# Side-chain swaps in a nanobody against a Shewanella acetyltransferase

The target is [ribosomal protein bS18]-alanine N-acetyltransferase from Shewanella.

Target sequence: MPMTLTLKTLSKEDAPKLHELESACHSFPMSLSNLETCFGRFYHVIGLFDDEEMLGFSILHQLFEDATLMDICVRPDAQGQGLGKRLTEALIELAATQGAERMMLEVRASNERAIALYRQMGFEQVGMRANYYQLEQGKEDAILMERLF

Starting nanobody, numbered sequentially along the chain: QVQLVESGGGSVQAGGSLRLSCAASGNTSSIYLMGWFRQGPGKEREGVASILKKVNLLYYTDSVKGRFTISQDNAKNTIYLQMNSLKPEDTAMYFCAGIVRKPVEFEEPSNYNYWGRGTQVTVSS

Computed backbone of the complex, before any changes:
């Protein structure tokens, strides 16, 4: 059970740690250099900590009223405790504060748990990208989801 | 229609600690982001720490990470800055600031709508 949970904005120095978590969360993780590009002006990278230990992160991109949940990762041994919801709620509130009218995300079609969470949080499917995500053998579809503010 | 009042500044020796407070009054329910800025002698005002109040999302500039902690007490409409392991470079006038609704760049002074008068922090070597 986490003792103290804190949400903090992150900076480029945190990218190596993000890459560690990204690699633990995803079969085809974003490279370190690609993660570093997510610290640009229109990006917000948020970490969720138990004391000084990072348990997960999420990444927002926003240009005016158009927000995108770019990535979300909860360390495997910390999953199932509502931390993904906390990270998503933080992005939704941040986007709302910045005047978002919509937030988009893309999710693997097979990720039923994440899709269910996003629906609970007000996202609805608005499209699909065929054969978008890599698998060990072949590719799978991405589900496009949108939340209106 | 929001007033921000800082307190807790003072003089300490290097390695010491201080705790700043910023009390908000007036129409405070619309403030989404509050933070601390500082301006040292001959320098531009720079962001130090901020808090997105509804979700308690914290921002820190690199030079204070691990040493400073921002927090809030919503019942008192107050934010705090606990400053530990102080260095002479931390010497500055510290200002409290707040945002109602604007693009969030935590460290950019021009994005903040409300400002306190400041409280002096002096760290001697």
């Amino acid at each position: 059970m986490p003792m103290t949970l804190t949400l903090k904005t992150l900076s480029k120095e945190d990218a190596p740690k993000l890459h560690e978590l990204e690699s633990a969360c995803h079969s085809f993780p974003m490279s370190l250099s690609n993660l570093e590009t997510c610290f640009g002006r229109f990006y917000h990278v948020i970490g969720l900590f138990d004391d000084e230990e990072m348990l997960g992160f999420s990444i927002l991109h926003q240009l005016f009223e158009d927000a995108t949940l770019m990535d979300i990762c909860v360390r495997p041994d910390a999953q199932g405790q509502g931390l993904g919801k906390r990270l998503t709620e933080a992005l939704i509130e941040l986007a709302a504060t910045q005047g978002a009218e919509r937030m988009m995300l893309e999710v693997r079609a097979s990720n039923e748990r994440a899709i269910a969470l996003y629906r609970q949080m007000g996202f609805e499917q608005v499209g699909m990208r065929a054969n978008y995500y890599q698998l060990e053998q072949g590719k799978e579809d991405a589900i496009l989801m949108e939340r209106l503010f | 229609q929001v007033q921000l009042v800082e307190s807790g500044g003072g003089s300490v020796q290097a390695g010491g600690s201080l705790r700043l407070s910023c009390a908000a009054s007036g129409n405070t329910s619309s403030i989404y982001l509050m933070g601390w800025f500082r301006q040292g002698p001959g320098k531009e005002r720079e962001g130090v720490a901020s808090i997105l109040k509804k979700v308690n999302l914290l921002y820190y500039t690199d030079s204070v990470k691990g040493r400073f902690t921002i927090s809030q007490d919503n019942a008192k409409n107050t934010i705090y800055l606990q400053m530990n392991s102080l260095k002479p470079e931390d010497t500055a006038m510290y200002f409290c600031a707040g945002i109602v609704r604007k693009p969030v760049e935590f460290e950019e002074p021009s994005n903040y709508n409300y400002w306190g008068r400041g409280t002096q922090v002096t760290v001697s070597s």

Every structure and binding outcome here is a computed prediction, with no measurements behind it.

## Round 1

The binder's Tyr32, in CDR1, grazes target Glu93 and Thr97, while Tyr59, in CDR2, rests on target Thr9. What is the verdict on Tyr32→Leu + Tyr59→Met?

Result: Predicted to be beneficial, so this becomes the current lead. Leu32 settles against Thr97 and Met59 stays on Thr9, though binder Phe106 loses its Thr9 contact. Leucine may fit threonine's methyl group better, but neither swap is isolated.

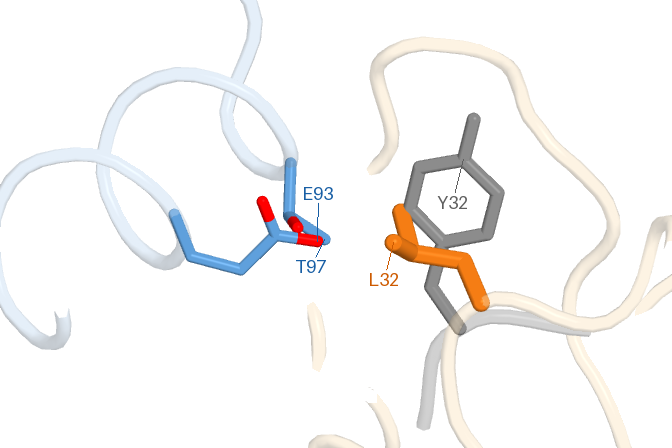
Tyr32→Leu beside target Glu93 and Thr97, with the old side chain gray, the new one orange and target residues blue. Throughout, dashed lines are the polar contacts of just the one model drawn; the text follows the consensus of the predictions, so the two can differ.

## Round 2

Leu58, in CDR2, lies against target Thr6 and Lys8 and makes backbone hydrogen bonds with Leu7 and Thr9. Binder Val104, in CDR3, brushes target Thr97 and Gln98. Does Leu58→Ala + Val104→Pro strengthen binding?

Result: No, predicted binding gets much weaker. Pro104 remains peripheral, and binder Pro103 gains contact with Thr97. Ala58 keeps the backbone bonds but loses both side-chain contacts, suggesting that backbone pairing alone is insufficient, though the proline may also contribute.

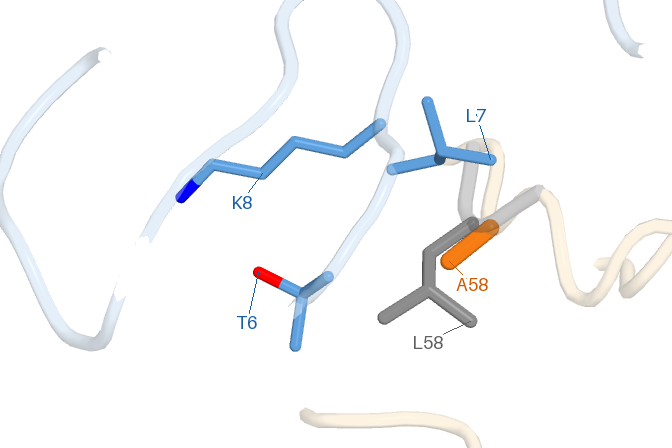
Leu58→Ala with target Thr6, Leu7 and Lys8.

## Round 3

Binder Leu57 nestles among target Leu7, Lys8, Thr9 and Ile46, and Leu58 pairs with the same strand. Suppose Leu57→Ile + Leu58→Trp were present. Would the binder be poorer?

Result: Yes, far poorer in the prediction, with no reliable docking. Isoleucine's branch near the backbone or tryptophan's bulk could disturb the strand pairing.

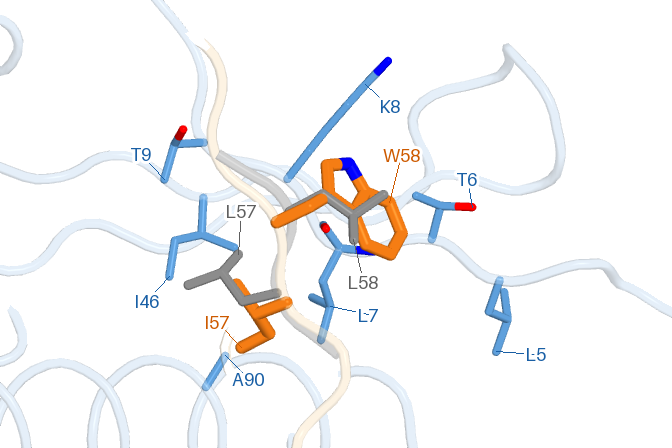
Leu57→Ile + Leu58→Trp overlaid on the earlier pose, with target Leu5 through Thr9, Ile46 and Ala90.

## Round 4

Two CDR2 residues meet a target helix: Leu52 touches Glu93, Leu94 and Thr97, and Val55 touches Ala90 and Glu93. How does Leu52→Tyr + Val55→Ala stack up against the current lead?

Result: Far behind it in predicted binding, and its placement is uncertain. Enlarging one side chain while shrinking the other may spoil the fit to the helix.

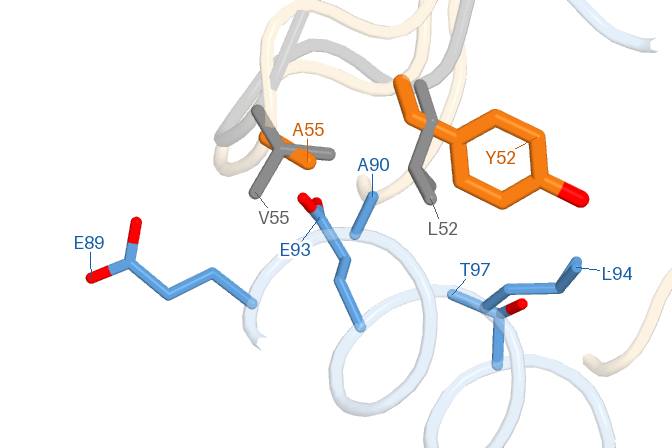
Leu52→Tyr + Val55→Ala with target Glu89, Ala90, Glu93, Leu94 and Thr97.

## Round 5

Binder Leu58 covers target Thr6 and Lys8, while Val104 skims Thr97 and Gln98. Does Leu58→Val + Val104→Leu help or hurt?

Result: It hurts predicted binding. Val58 keeps the backbone bonds and Lys8 but misses Thr6, probably because it is shorter. Leu104 finds no lasting partner, although binder Pro103 picks up Thr97. Either swap could be responsible.

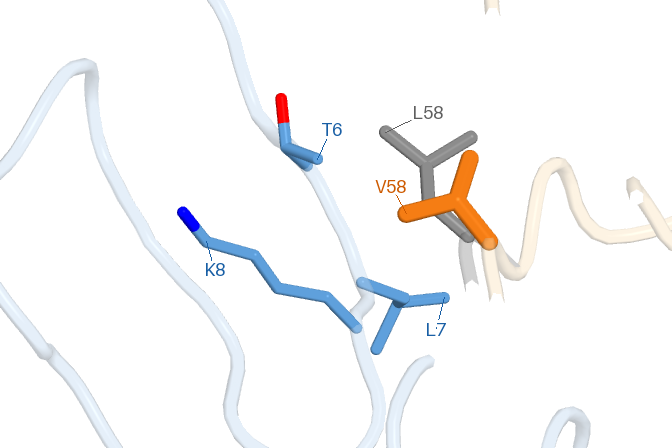
Leu58→Val with target Thr6, Leu7 and Lys8.

## Round 6

Asn111, in CDR3, has no consistent contact with the target. What is the verdict on Asn111→Ser?

Result: Beneficial in the model, and the swap is carried forward. Ser111 also stays off the target, but binder Lys102 now meets target Ala96 and Thr97. The smaller side chain may act indirectly, letting the loop settle differently.

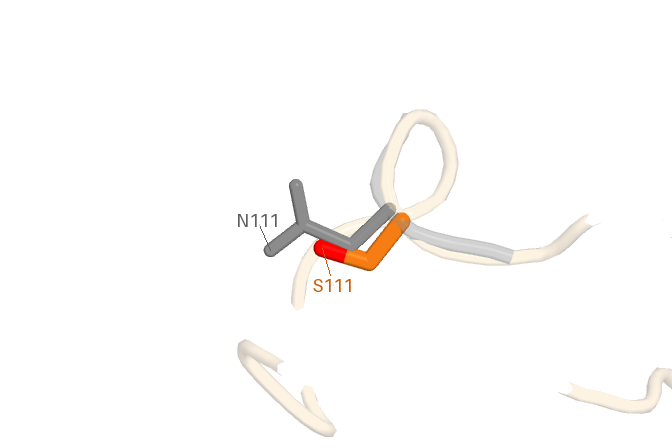
Asn111→Ser, with no target residue near enough to draw.

## Round 7

In CDR3, Pro103 leans on target Gln98, while Asn113 makes no regular contact. Does Pro103→Lys + Asn113→Asp strengthen binding?

Result: Yes, predicted binding strengthens, and both swaps join the current lead. Lys103 makes a backbone hydrogen bond with target Thr97, while binder Val104 loses its own bond and packing there. Asp113 remains off the interface. Replacing proline frees a backbone NH and loosens the loop, which may help, but the swaps cannot be separated.

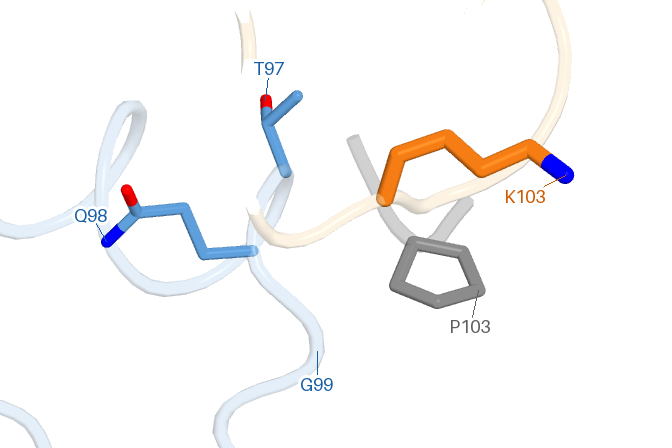
Pro103→Lys with target Thr97, Gln98 and Gly99.

## Round 8

Asn56, in CDR2, only brushes target Leu7, and binder Val104 is similarly marginal at Gln98. Suppose Asn56→Gly + Val104→Ala were present. Would the binder be poorer?

Result: No, it is predicted to be better, and it becomes the current lead. Gly56 still just grazes Leu7, while Ala104 restores the backbone hydrogen bond with target Thr97. A small side chain may let CDR3 approach more closely, and glycine may ease the CDR2 turn; their shares are unknown.

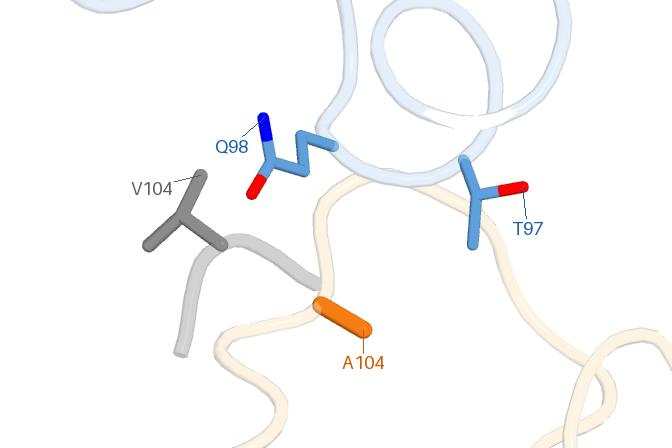
Val104→Ala with target Thr97 and Gln98.

## Round 9

Leu33, in CDR1, has no stable partner on the target. How does Leu33→Met stack up against the current lead?

Result: Behind it in predicted binding. Met33 finds no partner either, and binder Lys103 loses a contact with target Gly99. Leu33 may support the loops, but the contacts leave the cause unclear.

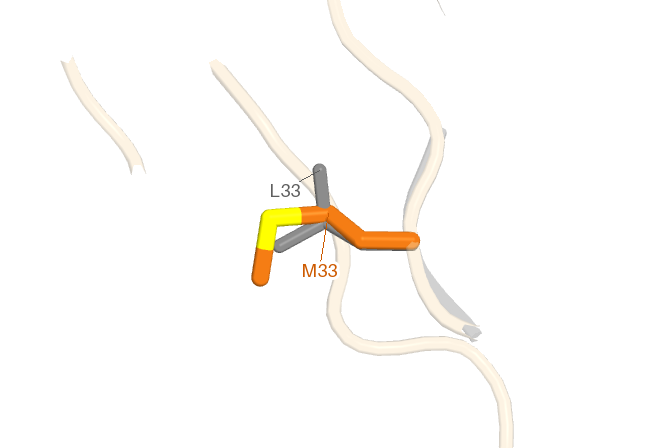
Leu33→Met, with no target residue within drawing range.

## Round 10

Binder Leu52 sits against target Glu93, Leu94 and Thr97. Does Leu52→Tyr alone help or hurt?

Result: It hurts predicted binding badly. Tyr52 retains Glu93 and Thr97 but loses Leu94. Binder Leu57 also loses Leu94, and Leu32 loses Thr97. The ring seems too bulky for this hydrophobic cluster, which could be enough to explain round 4.

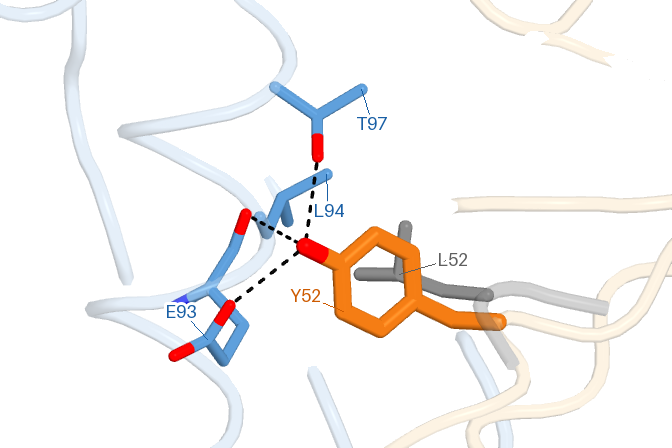
Leu52→Tyr with target Glu93, Leu94 and Thr97.

## Round 11

Binder Leu32 rests on target Thr97, and Leu58 spans Thr6 and Lys8. What is the verdict on Leu32→Val + Leu58→Val?

Result: Predicted to be detrimental. Val32 scarcely reaches Thr97, and Val58 again misses Thr6 while keeping Lys8 and its backbone bonds. Leucine's extra reach probably matters at one or both sites.

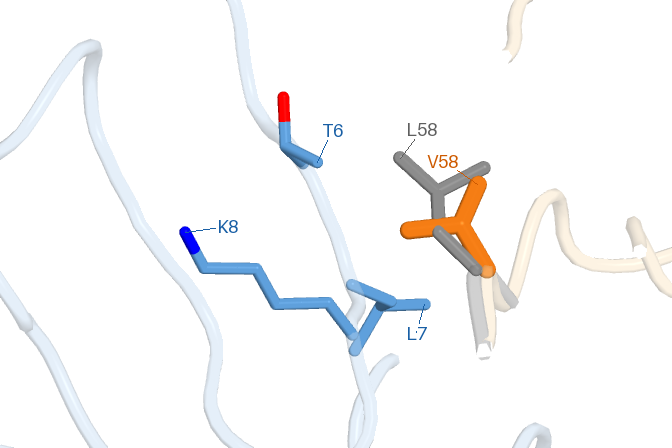
Leu58→Val beside target Thr6, Leu7 and Lys8.

## Round 12

Binder Met59 touches target Thr9. Binder Lys103 touches target Gly99 and bonds to Thr97, backbone to backbone. Does Met59→Tyr + Lys103→Gly strengthen binding?

Result: No, predicted binding stays about the same, and the current lead stands. Tyr59 covers Thr9, and Gly103 keeps the hydrogen bond but loses Gly99. Unless the effects cancel, position 59 accepts either residue and position 103 works mainly through its backbone.

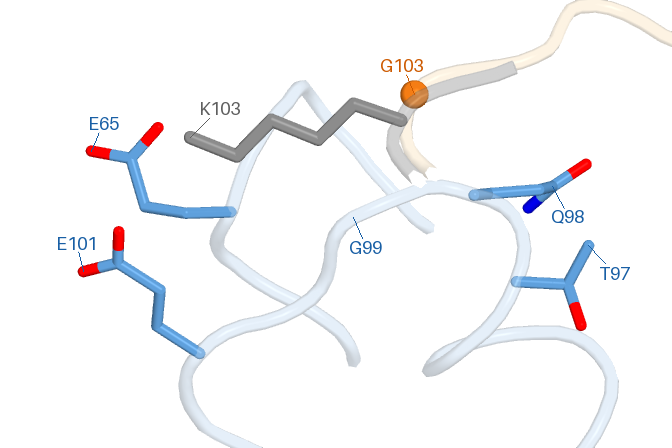
Lys103→Gly with target Glu65, Thr97, Gln98, Gly99 and Glu101.

## Round 13

Lys54, in CDR2, lies along target Glu93, and Leu58 lies over Thr6 and Lys8. Suppose Lys54→Leu + Leu58→Phe were present. Would the binder be poorer?

Result: Yes, much poorer by prediction. Leu54 still touches Glu93 but offers the acid no positive charge. Phe58 keeps Thr6 and the backbone bonds yet loses Lys8, and binder Leu32 slips off target Thr97. Lost charge pairing, an ill-fitting ring or both could be at fault.

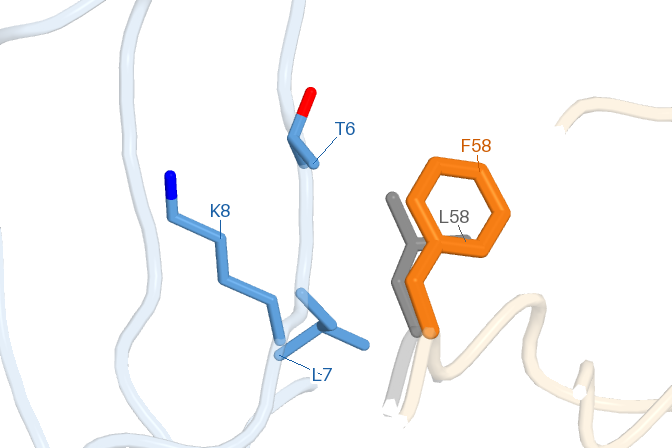
Leu58→Phe with target Thr6, Leu7 and Lys8.

## Round 14

Binder Leu57 touches target Leu7, Lys8, Thr9, Ile46 and Leu94, with Leu58 alongside on the strand. How does Leu57→Phe + Leu58→Arg stack up against the current lead?

Result: Far behind in predicted binding, with no trustworthy arrangement of the complex. Phenylalanine may overfill the hydrophobic pocket, and arginine would put positive charge beside target Lys8.

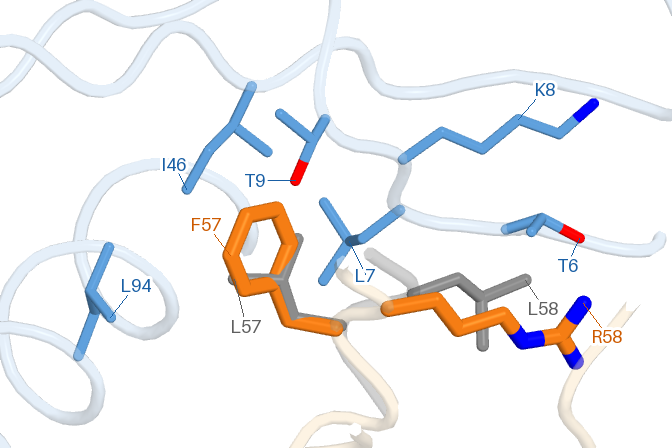
Leu57→Phe + Leu58→Arg with target Thr6 through Thr9, Ile46 and Leu94.

## Round 15

Binder Leu52 meets the target helix at Glu93, Leu94 and Thr97, and Leu58 meets the strand from Thr6 to Thr9. Does Leu52→Gly + Leu58→Tyr help or hurt?

Result: It hurts severely in the prediction, and the binder cannot be placed with confidence. Glycine may leave a hydrophobic gap, while tyrosine may sit poorly on the strand.

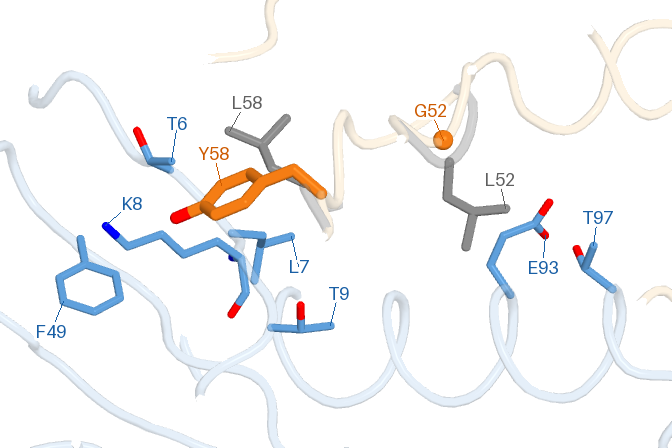
Leu52→Gly + Leu58→Tyr superimposed on the earlier pose, with target Thr6 through Thr9, Phe49, Glu93 and Thr97.

## Round 16

Binder Leu32 contacts target Thr97, and Lys54 contacts Glu93. What is the verdict on Leu32→Lys + Lys54→Asn?

Result: Detrimental in the model. Asn54 keeps the Glu93 contact and adds a hydrogen bond, and binder Tyr60 gains target Lys8, but Lys32 hardly reaches Thr97. The gains apparently fail to offset looser packing at 32, lost charge at 54, or both.

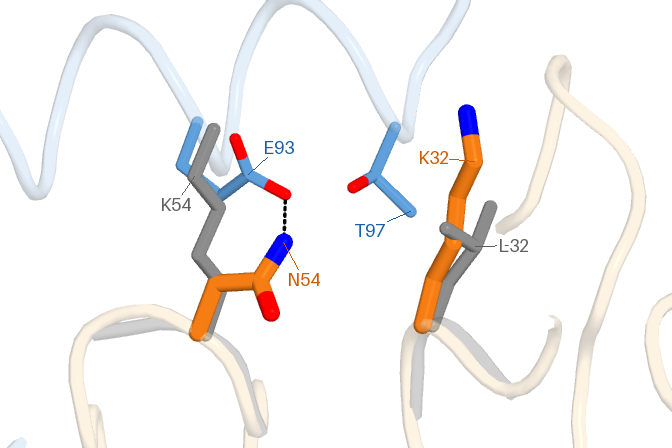
Leu32→Lys + Lys54→Asn with target Glu93 and Thr97.

## Round 17

Binder Val55 fits against target Ala90 and Glu93, and Leu58 against Thr6 and Lys8. Does Val55→Tyr + Leu58→Phe strengthen binding?

Result: No, predicted binding is far weaker, and no dependable binding mode emerges. Tyrosine may crowd the helix, though Phe58, also present in round 13, could be responsible.

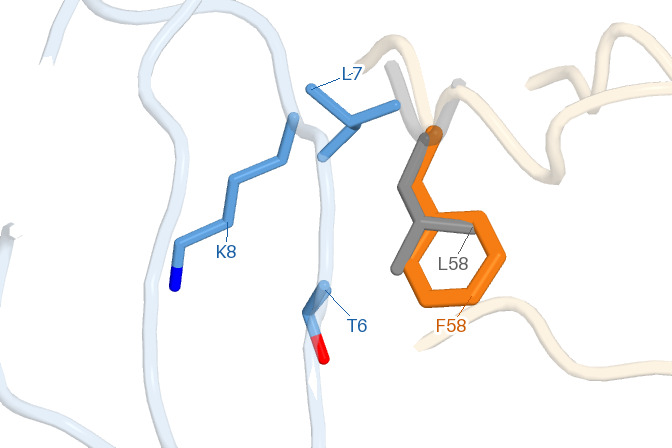
Leu58→Phe next to target Thr6, Leu7 and Lys8.

## The best design

The round 8 design is the overall best. It is predicted to bind far better than the start, with a confidently modelled interface, and carries Tyr32→Leu + Asn56→Gly + Tyr59→Met + Pro103→Lys + Val104→Ala + Asn111→Ser + Asn113→Asp.

Final sequence: QVQLVESGGGSVQAGGSLRLSCAASGNTSSILLMGWFRQGPGKEREGVASILKKVGLLMYTDSVKGRFTISQDNAKNTIYLQMNSLKPEDTAMYFCAGIVRKKAEFEEPSSYDYWGRGTQVTVSS

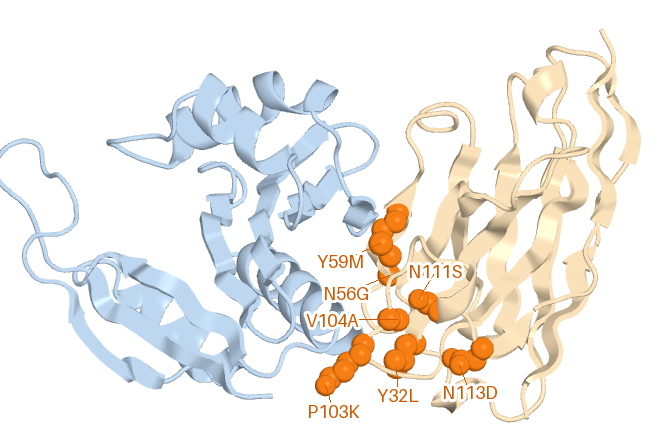
The final complex, with the target pale blue, the binder pale orange and side chains that differ from the start as orange spheres.

## What does this target want?

The predictions favor compact aliphatic side chains across the target's Thr6–Thr9 strand and its helix at Ala90–Gln98. On the strand, binder Leu57 reaches into the pocket by target Leu7, Ile46 and Leu94, and Leu58 combines backbone pairing with contacts to both Thr6 and Lys8. Every variant replacing either leucine fares worse, though always with a second swap present. Methionine or tyrosine at binder position 59 covers target Thr9, and framework Lys65 hydrogen-bonds to target Ser11.

On the helix, the predictions favor binder Leu32, Leu52 and Val55 for packing, with positive Lys54 beside target Glu93. Binder Phe106 covers target Leu94, Thr97 and Gln98. Positions 103 and 104 bond to Thr97 through their backbones, with lysine or glycine at 103 and a small alanine at 104. Away from the interface, Leu33 and Ser111 are preferred.

The clearest thing to avoid is tyrosine at 52. Paired swaps also argue against aromatic rings at 55, 57 and 58, shorter side chains at 32, 52 and 58, and removing the charge at 54.